Designing a minibinder against an Acinetobacter DNA breaking-rejoining protein

The starting design is a helical minibinder of 81 residues. It lays its second helix across several strands and the adjoining loops of the target, a DNA breaking-rejoining protein from Acinetobacter.

Starting design: SEFTFEGALREFREVERDYLENEGRLSPDELDEYARFLKRLDYKLDVGENEARENGEVQGVSPAAFRALRALVQRLLAAVQ

Target: MPKAAVGQPYQVKIEIEKVILVNGLFVDSNIASRSGLTVNAGAGEPPYSDNTVEIQGTPAQEGKYQIVLEGQTRNAYGGNINFRKKYDLVVLKEIKN

A model of the two together, with the target as the first chain:
């Protein structure tokens, strides 16, 4: 993911492959409610709206966050295939120069 | 360890008890942690419900039993948000 910086507006979309998700997309993150960042599920275009997650806002604290995406797709043989993707978000201190 | 319905029920009872014992003294960060845990638990139960629906049961547990526990988890999740 692109790095963020304290005090600078940030908007990034994480897009997974456009496949049908059996139970939607599970988003697990340690982005705190008070971080200045919001994690928006279902930010994609129909019929694949669940396949995009948006991180948006103006960060208030430097640090490192993790975003984990989990889901299931249906394989050609009638079973489900689990996937898990991990993303690191680095928030740099405010850059004045 | 592997996900089981009995394990999920035990985890729910423990987190519910812990939340109720500390209700009114929780910081926003602590509420975020309860919510994060409950969201993951609901997701695991959703997966189990889907498997039970497709196969008739998972380890002897019906889709209706999964749905009932999910309702309790979702109710507590609403309370912590």

At one end of helix 2, binder P28 rests against target R34, and binder D32 hydrogen-bonds to target S33. In the middle, binder R36 forms a salt bridge with target D28, binder R40 pairs with target D28 and E70, and binder R40 and Y43 both lie against target F26. Farther along, binder V47 meets target Q72, and binder E54 pairs with target R74.

All the structures and binding effects described here are computed predictions, with no laboratory measurement behind them. Each trial mutates the working design, meaning the best binder so far, and is judged against it.

1. What does F5Y do in helix 1? Predicted binding is essentially unchanged, so F5 stays. The mutation adds a hydroxyl to an aromatic ring, but neither side chain makes lasting contact with the target, so the new group presumably has no partner there.

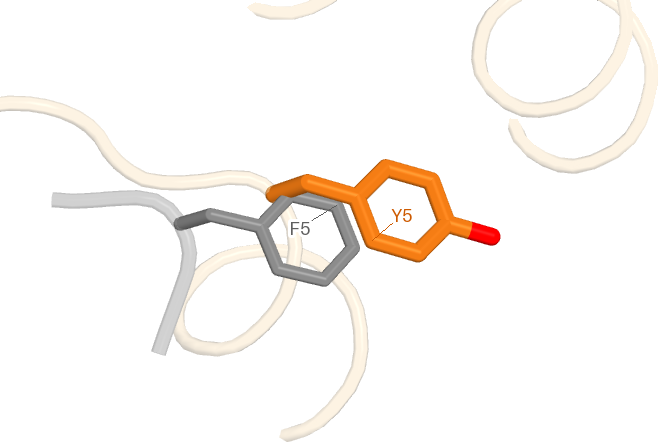
F5Y is shown with the old side chain in gray and the new one in orange; target residues, blue in the close-ups, are too distant to be drawn here. Each close-up shows one of several predicted models, with close polar atoms joined by dashes; the text counts only contacts that most of the models share.

2. How do P28E and Y43W fare together in helix 2? The pair underperforms in silico and is dropped. Beforehand, binder P28 touches target R34 and binder Y43 touches target F26. With an acid at one site and a larger ring at the other, the binder cannot be placed reliably, so there are no new contacts to interpret and neither mutation can be blamed alone.

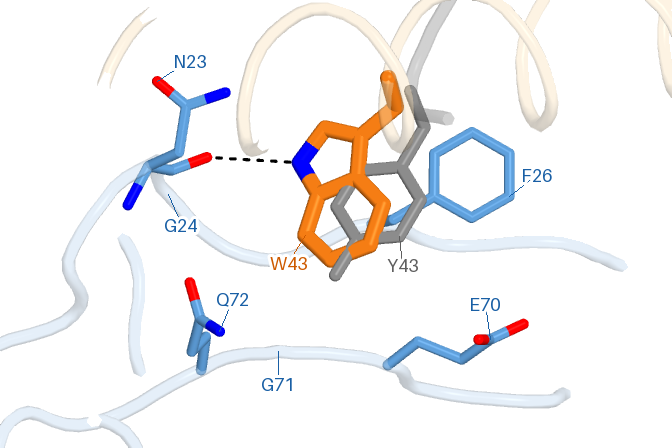
Binder Y43W is shown with target N23, G24, F26, E70, G71 and Q72.

3. Does A71E, in helix 3, make a difference? The design performs about the same in silico, and the mutation is not kept. Neither the small alanine nor the charged glutamate engages the target steadily, which probably explains the indifference.

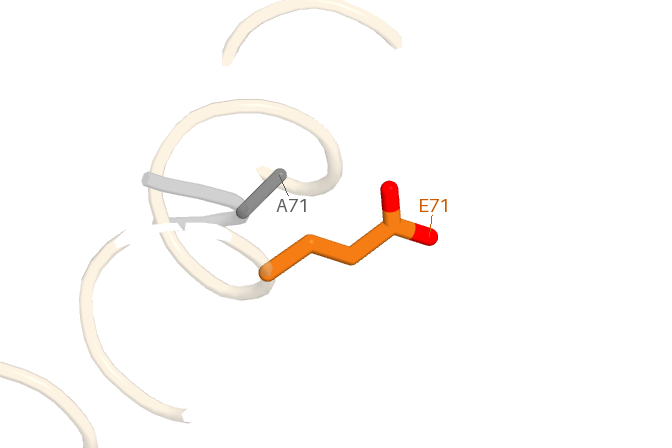
Binder A71E is shown, with no target residue near enough to draw.

4. What follows from R36P, in the middle of helix 2? Predicted binding is weaker, and R36 stays. Besides its salt bridge to target D28, this arginine hydrogen-bonds to the backbone of target S29 and lies against target S29 and N30. The variant has no dependable bound position. Proline can supply neither the charge nor the hydrogen bond, and it tends to disrupt helices, so both chemistry and shape may contribute.

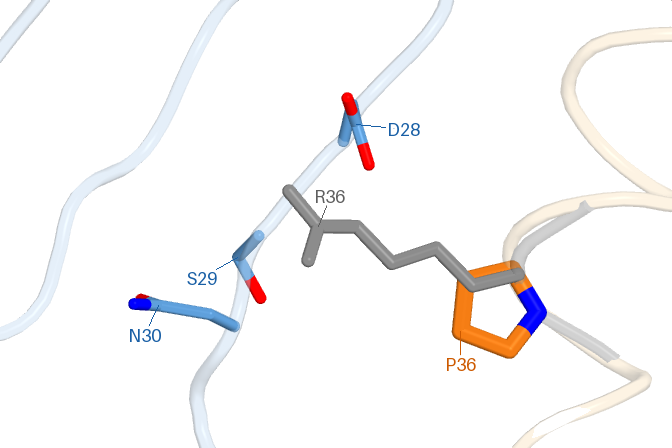
Binder R36P is laid onto the earlier design's pose, beside target D28, S29 and N30.

5. How does the design respond to Y43V? The modelled interface deteriorates, so the tyrosine remains. Binder Y43 rests on target F26, whereas the valine variant finds no clear seat on the target. A short, branched side chain probably cannot cover the surface that an aromatic ring reaches, and valine is also less at home in a helix.

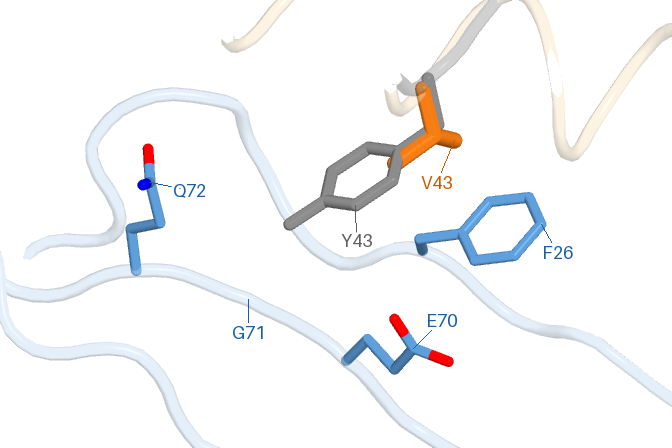
Binder Y43V is overlaid on the earlier pose, with target F26, E70, G71 and Q72.

6. What happens when D32N and D46Q turn two acids of helix 2 into amides? Predicted binding holds level, and neither is carried forward. Binder N32 gives up the hydrogen bonds that D32 makes to target S33, and binder R40 loses its salt bridge to target D28. Meanwhile, binder Q46 hydrogen-bonds to the backbone of target N23, a residue that D46 only grazes. The gain may offset the losses, though the pair does not separate these effects.

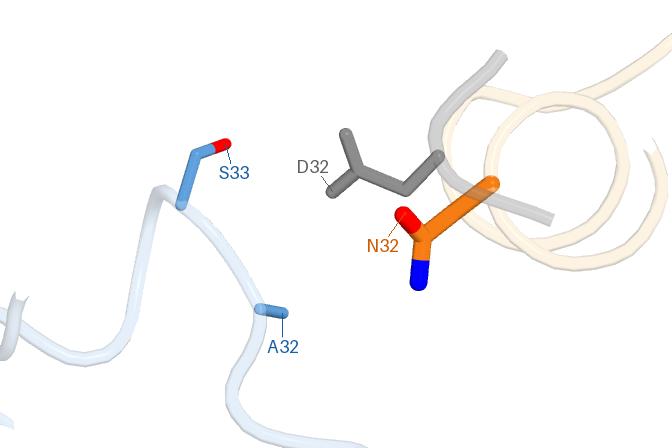
Binder D32N is shown next to target A32 and S33.

7. What is the effect of R36A with R40K? The variant underperforms in silico, and both arginines stay. In the working design they share target D28, while binder R40 also reaches target E70 and F26. The variant's placement is too uncertain to read. Alanine removes one positive charge and lysine offers fewer hydrogen-bonding groups than arginine, so the acidic patch on the target's strands is plausibly less well matched.

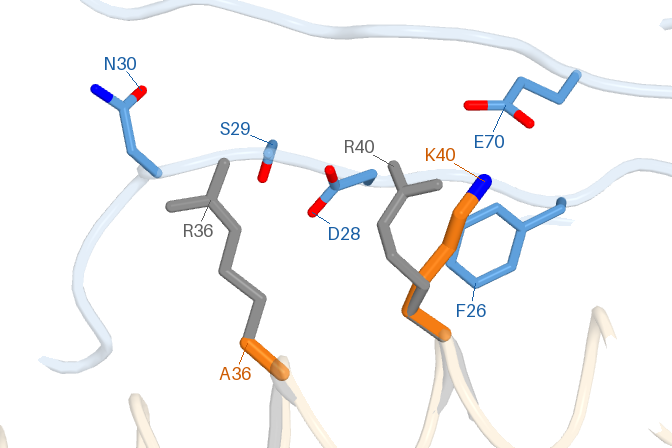
Binder R36A and R40K are laid onto the earlier pose, with target F26, D28, S29, N30 and E70.

8. How do P28Y and E30A fare near the start of helix 2? Predicted binding is stronger, and both enter the working design. Binder Y28 lies against target R34, as the proline did, while binder position 30 has no stable contact before or after. A broad aromatic ring may suit arginine's flat, charged end, and alanine may steady the helix, but the credit cannot be divided.

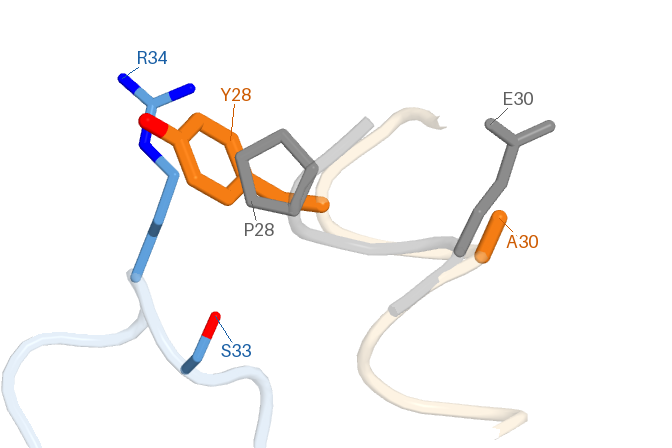
Binder P28Y and E30A are shown with target S33 and R34.

9. What does D46H do farther along helix 2? The modelled interface improves greatly, and H46 is carried forward. Where the aspartate only brushes target N23, the histidine sits against it and hydrogen-bonds to its backbone. Binder Y43 now touches target N23 too, and binder Y28 gains a hydrogen bond to target R34. A ring that offers both surface and a hydrogen-bond donor seems to suit this loop, and may settle the whole helix.

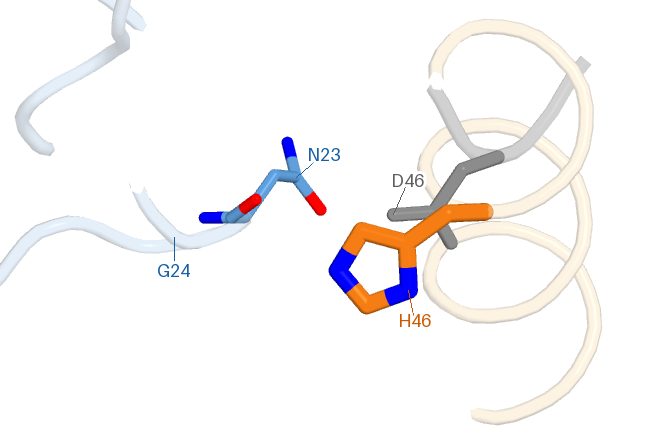
Binder D46H is shown beside target N23 and G24.

10. What comes of combining Y28E and R40K? Predicted binding is weaker, so the working design stands. Binder E28 hydrogen-bonds to target S33 in place of the tyrosine's contacts with target R34, which now forms a salt bridge with binder D29. Binder K40 still touches target F26 but lacks the arginine's bridges to target D28 and E70. The new polar contacts apparently do not repay the losses, and either mutation could be responsible.

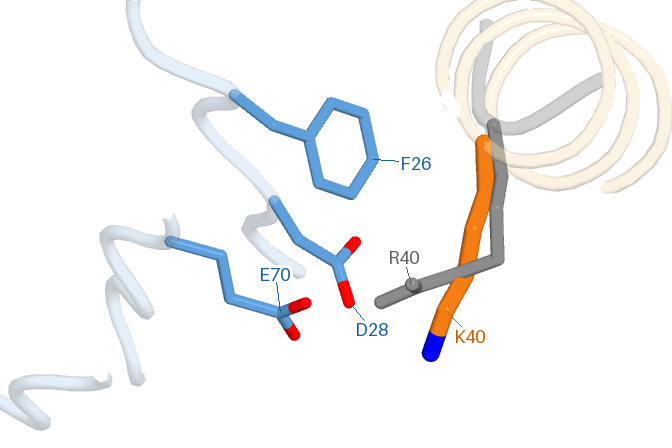
Binder R40K is shown with target F26, D28 and E70.

11. How does Y28Q behave alongside K39L? This variant underperforms badly in silico and is set aside. Binder Y28 both leans on and hydrogen-bonds to target R34, while binder K39 only skims target F26. After the mutations, no trustworthy bound arrangement emerges. Losing the ring may matter, as may losing a positive charge near the target's acids, but the contacts cannot settle which.

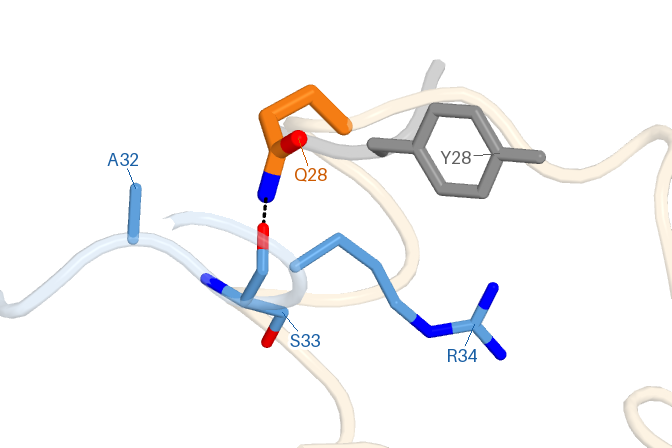
Binder Y28Q is shown with target A32, S33 and R34.

12. What happens with Y28E and Y43F? The modelled interface deteriorates, and neither is kept. Binder F43 preserves the tyrosine's contacts with target N23 and F26, but binder E28 scarcely reaches target R34. Binder D32 also stops resting against target S33, although binder D29 gains a salt bridge to target R34. The changes cluster around binder position 28, which suggests, without isolating it, that the glutamate is the costlier mutation.

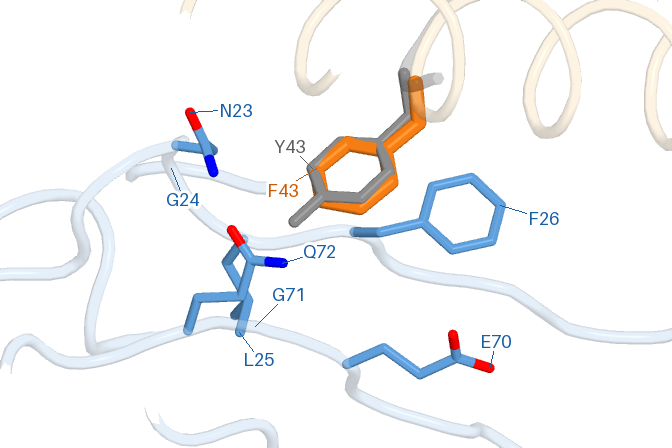
Binder Y43F is shown among target N23, G24, L25, F26, E70, G71 and Q72.

13. Where do K39Y and Y43M, a helical turn apart, take the design? Predicted binding is much weaker, and both are discarded. In the working design, binder Y43 covers target N23 and F26, and binder K39 makes only glancing contact with F26. The variant cannot be positioned with confidence. One reading is that a flexible methionine and a ring one turn away cannot replace a ring at position 43, though losing the lysine may also count.

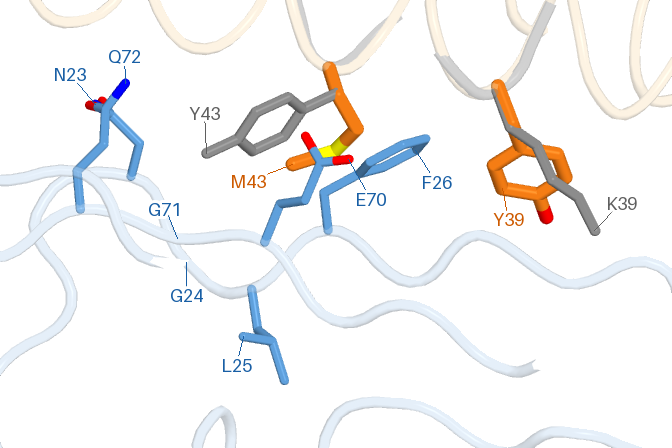
Binder K39Y and Y43M are overlaid on the earlier pose, with target residues including N23, F26, E70 and Q72.

14. What do R36H and K39Q do together? The modelled interface deteriorates sharply, so the working design is unchanged. Binder R36 ties into target D28, S29 and N30, with binder K39 at the fringe of target F26, and the variant yields no reliable pose for comparison. Histidine is shorter than arginine and mostly uncharged, and glutamine is neutral, so the pair probably leaves too little positive charge facing the target's acids.

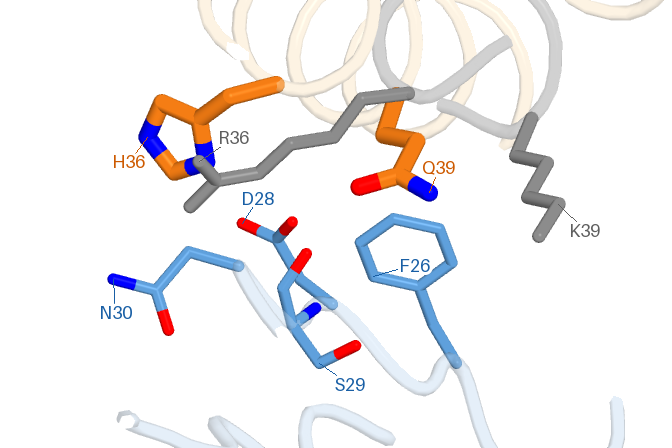
Binder R36H and K39Q are shown with target F26, D28, S29 and N30.

15. How does N50Y play out toward the far end of helix 2? It underperforms by a wide margin in silico, and N50 stays. The asparagine hydrogen-bonds to target N23. The tyrosine instead presses against target V22 and N23 and hydrogen-bonds to target R74. At the same time, binder E54 loses its salt bridge to R74 and binder Y43 loses touch with N23. The bulky ring seems to make its own contacts at the expense of more useful ones.

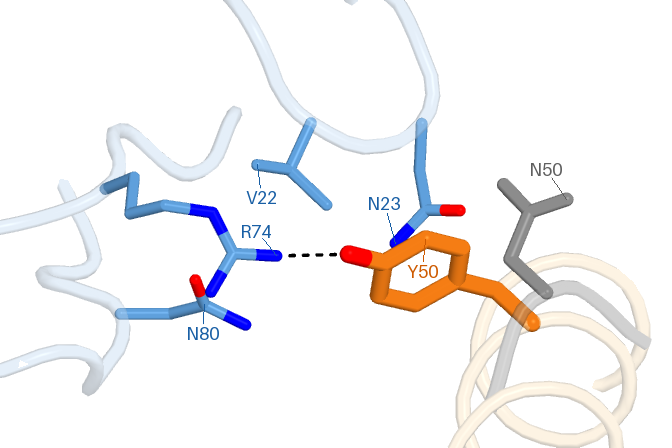
Binder N50Y is shown with target V22, N23, R74 and N80.

16. What results from E11Q in helix 1 with Y43W in helix 2? The pair outperforms the working design in silico, and both are adopted. Binder position 11 has no persistent target contact in either form. Binder W43 keeps the tyrosine's contacts with target N23 and F26 and adds target G24 and L25. Wider coverage of this loop is the likelier cause, though it is not isolated. Y43W also appears in the losing pair of trial 2, so its partner mutation or the surrounding sequence evidently matters.

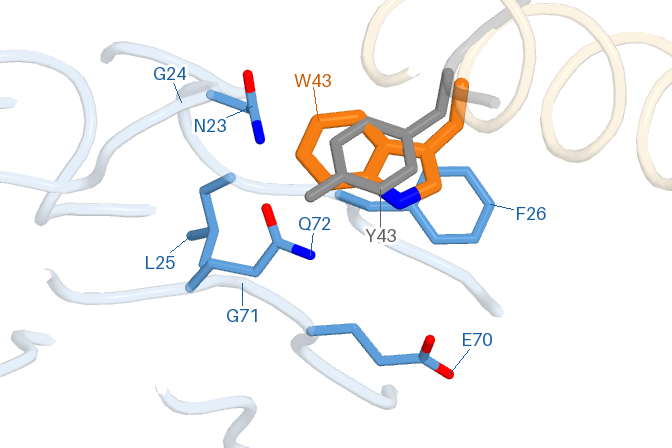
Binder Y43W is shown among target N23, G24, L25, F26, E70, G71 and Q72.

17. What does D32Y do early in helix 2? Predicted binding is far weaker, and D32 is retained. The aspartate nestles against target S33 and hydrogen-bonds to its side chain and backbone. The tyrosine instead bonds to the backbone of target S29 and I31 and lies against target I31 and A32. Nearby, binder Y28 gains hydrogen bonds to target S33, and binder D29 pairs with target R34. These added contacts do not explain the drop. Since the variant with D32N holds level in trial 6, bulk that shifts the local fit is a likelier cause than the lost bonds alone.

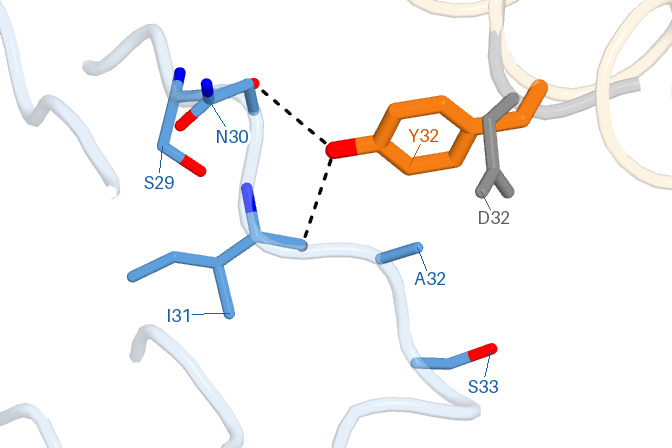
Binder D32Y is shown with target S29, N30, I31, A32 and S33.

The best design overall comes from trial 16 and carries E11Q, P28Y, E30A, Y43W and D46H. It far outperforms the starting design in silico, and its interface is predicted with confidence.

Final design: SEFTFEGALRQFREVERDYLENEGRLSYDALDEYARFLKRLDWKLHVGENEARENGEVQGVSPAAFRALRALVQRLLAAVQ

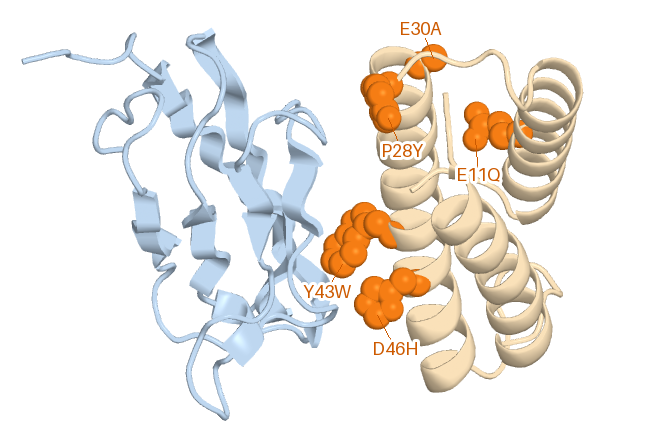
The whole final complex is shown with the target in pale blue, the binder in pale orange and the side chains that differ from the start as orange spheres.

For this target, the predictions favor one helical face with a positively charged center. Arginines at binder positions 36 and 40 match target D28 and E70. Aromatic rings flank them: tyrosine at binder 28 against target R34, and tryptophan at binder 43 across target N23 to F26. Histidine at binder 46, bonded to the backbone of target N23, gives the clearest gain from a single mutation. Compact polar residues complete the face, with binder D32 on target S33 and binder N50 on target N23, while binder V47 also touches N23 and binder E54 pairs with target R74.

The predictions disfavor bulky tyrosine at binder 32 or 50, proline at 36 and valine at 43. Every variant that replaces binder Y28, K39 or R40 also has weaker predicted binding, although each carries a second mutation. The lone mutations in helices 1 and 3 change little, so the modelled interface appears to depend chiefly on how well helix 2 fits.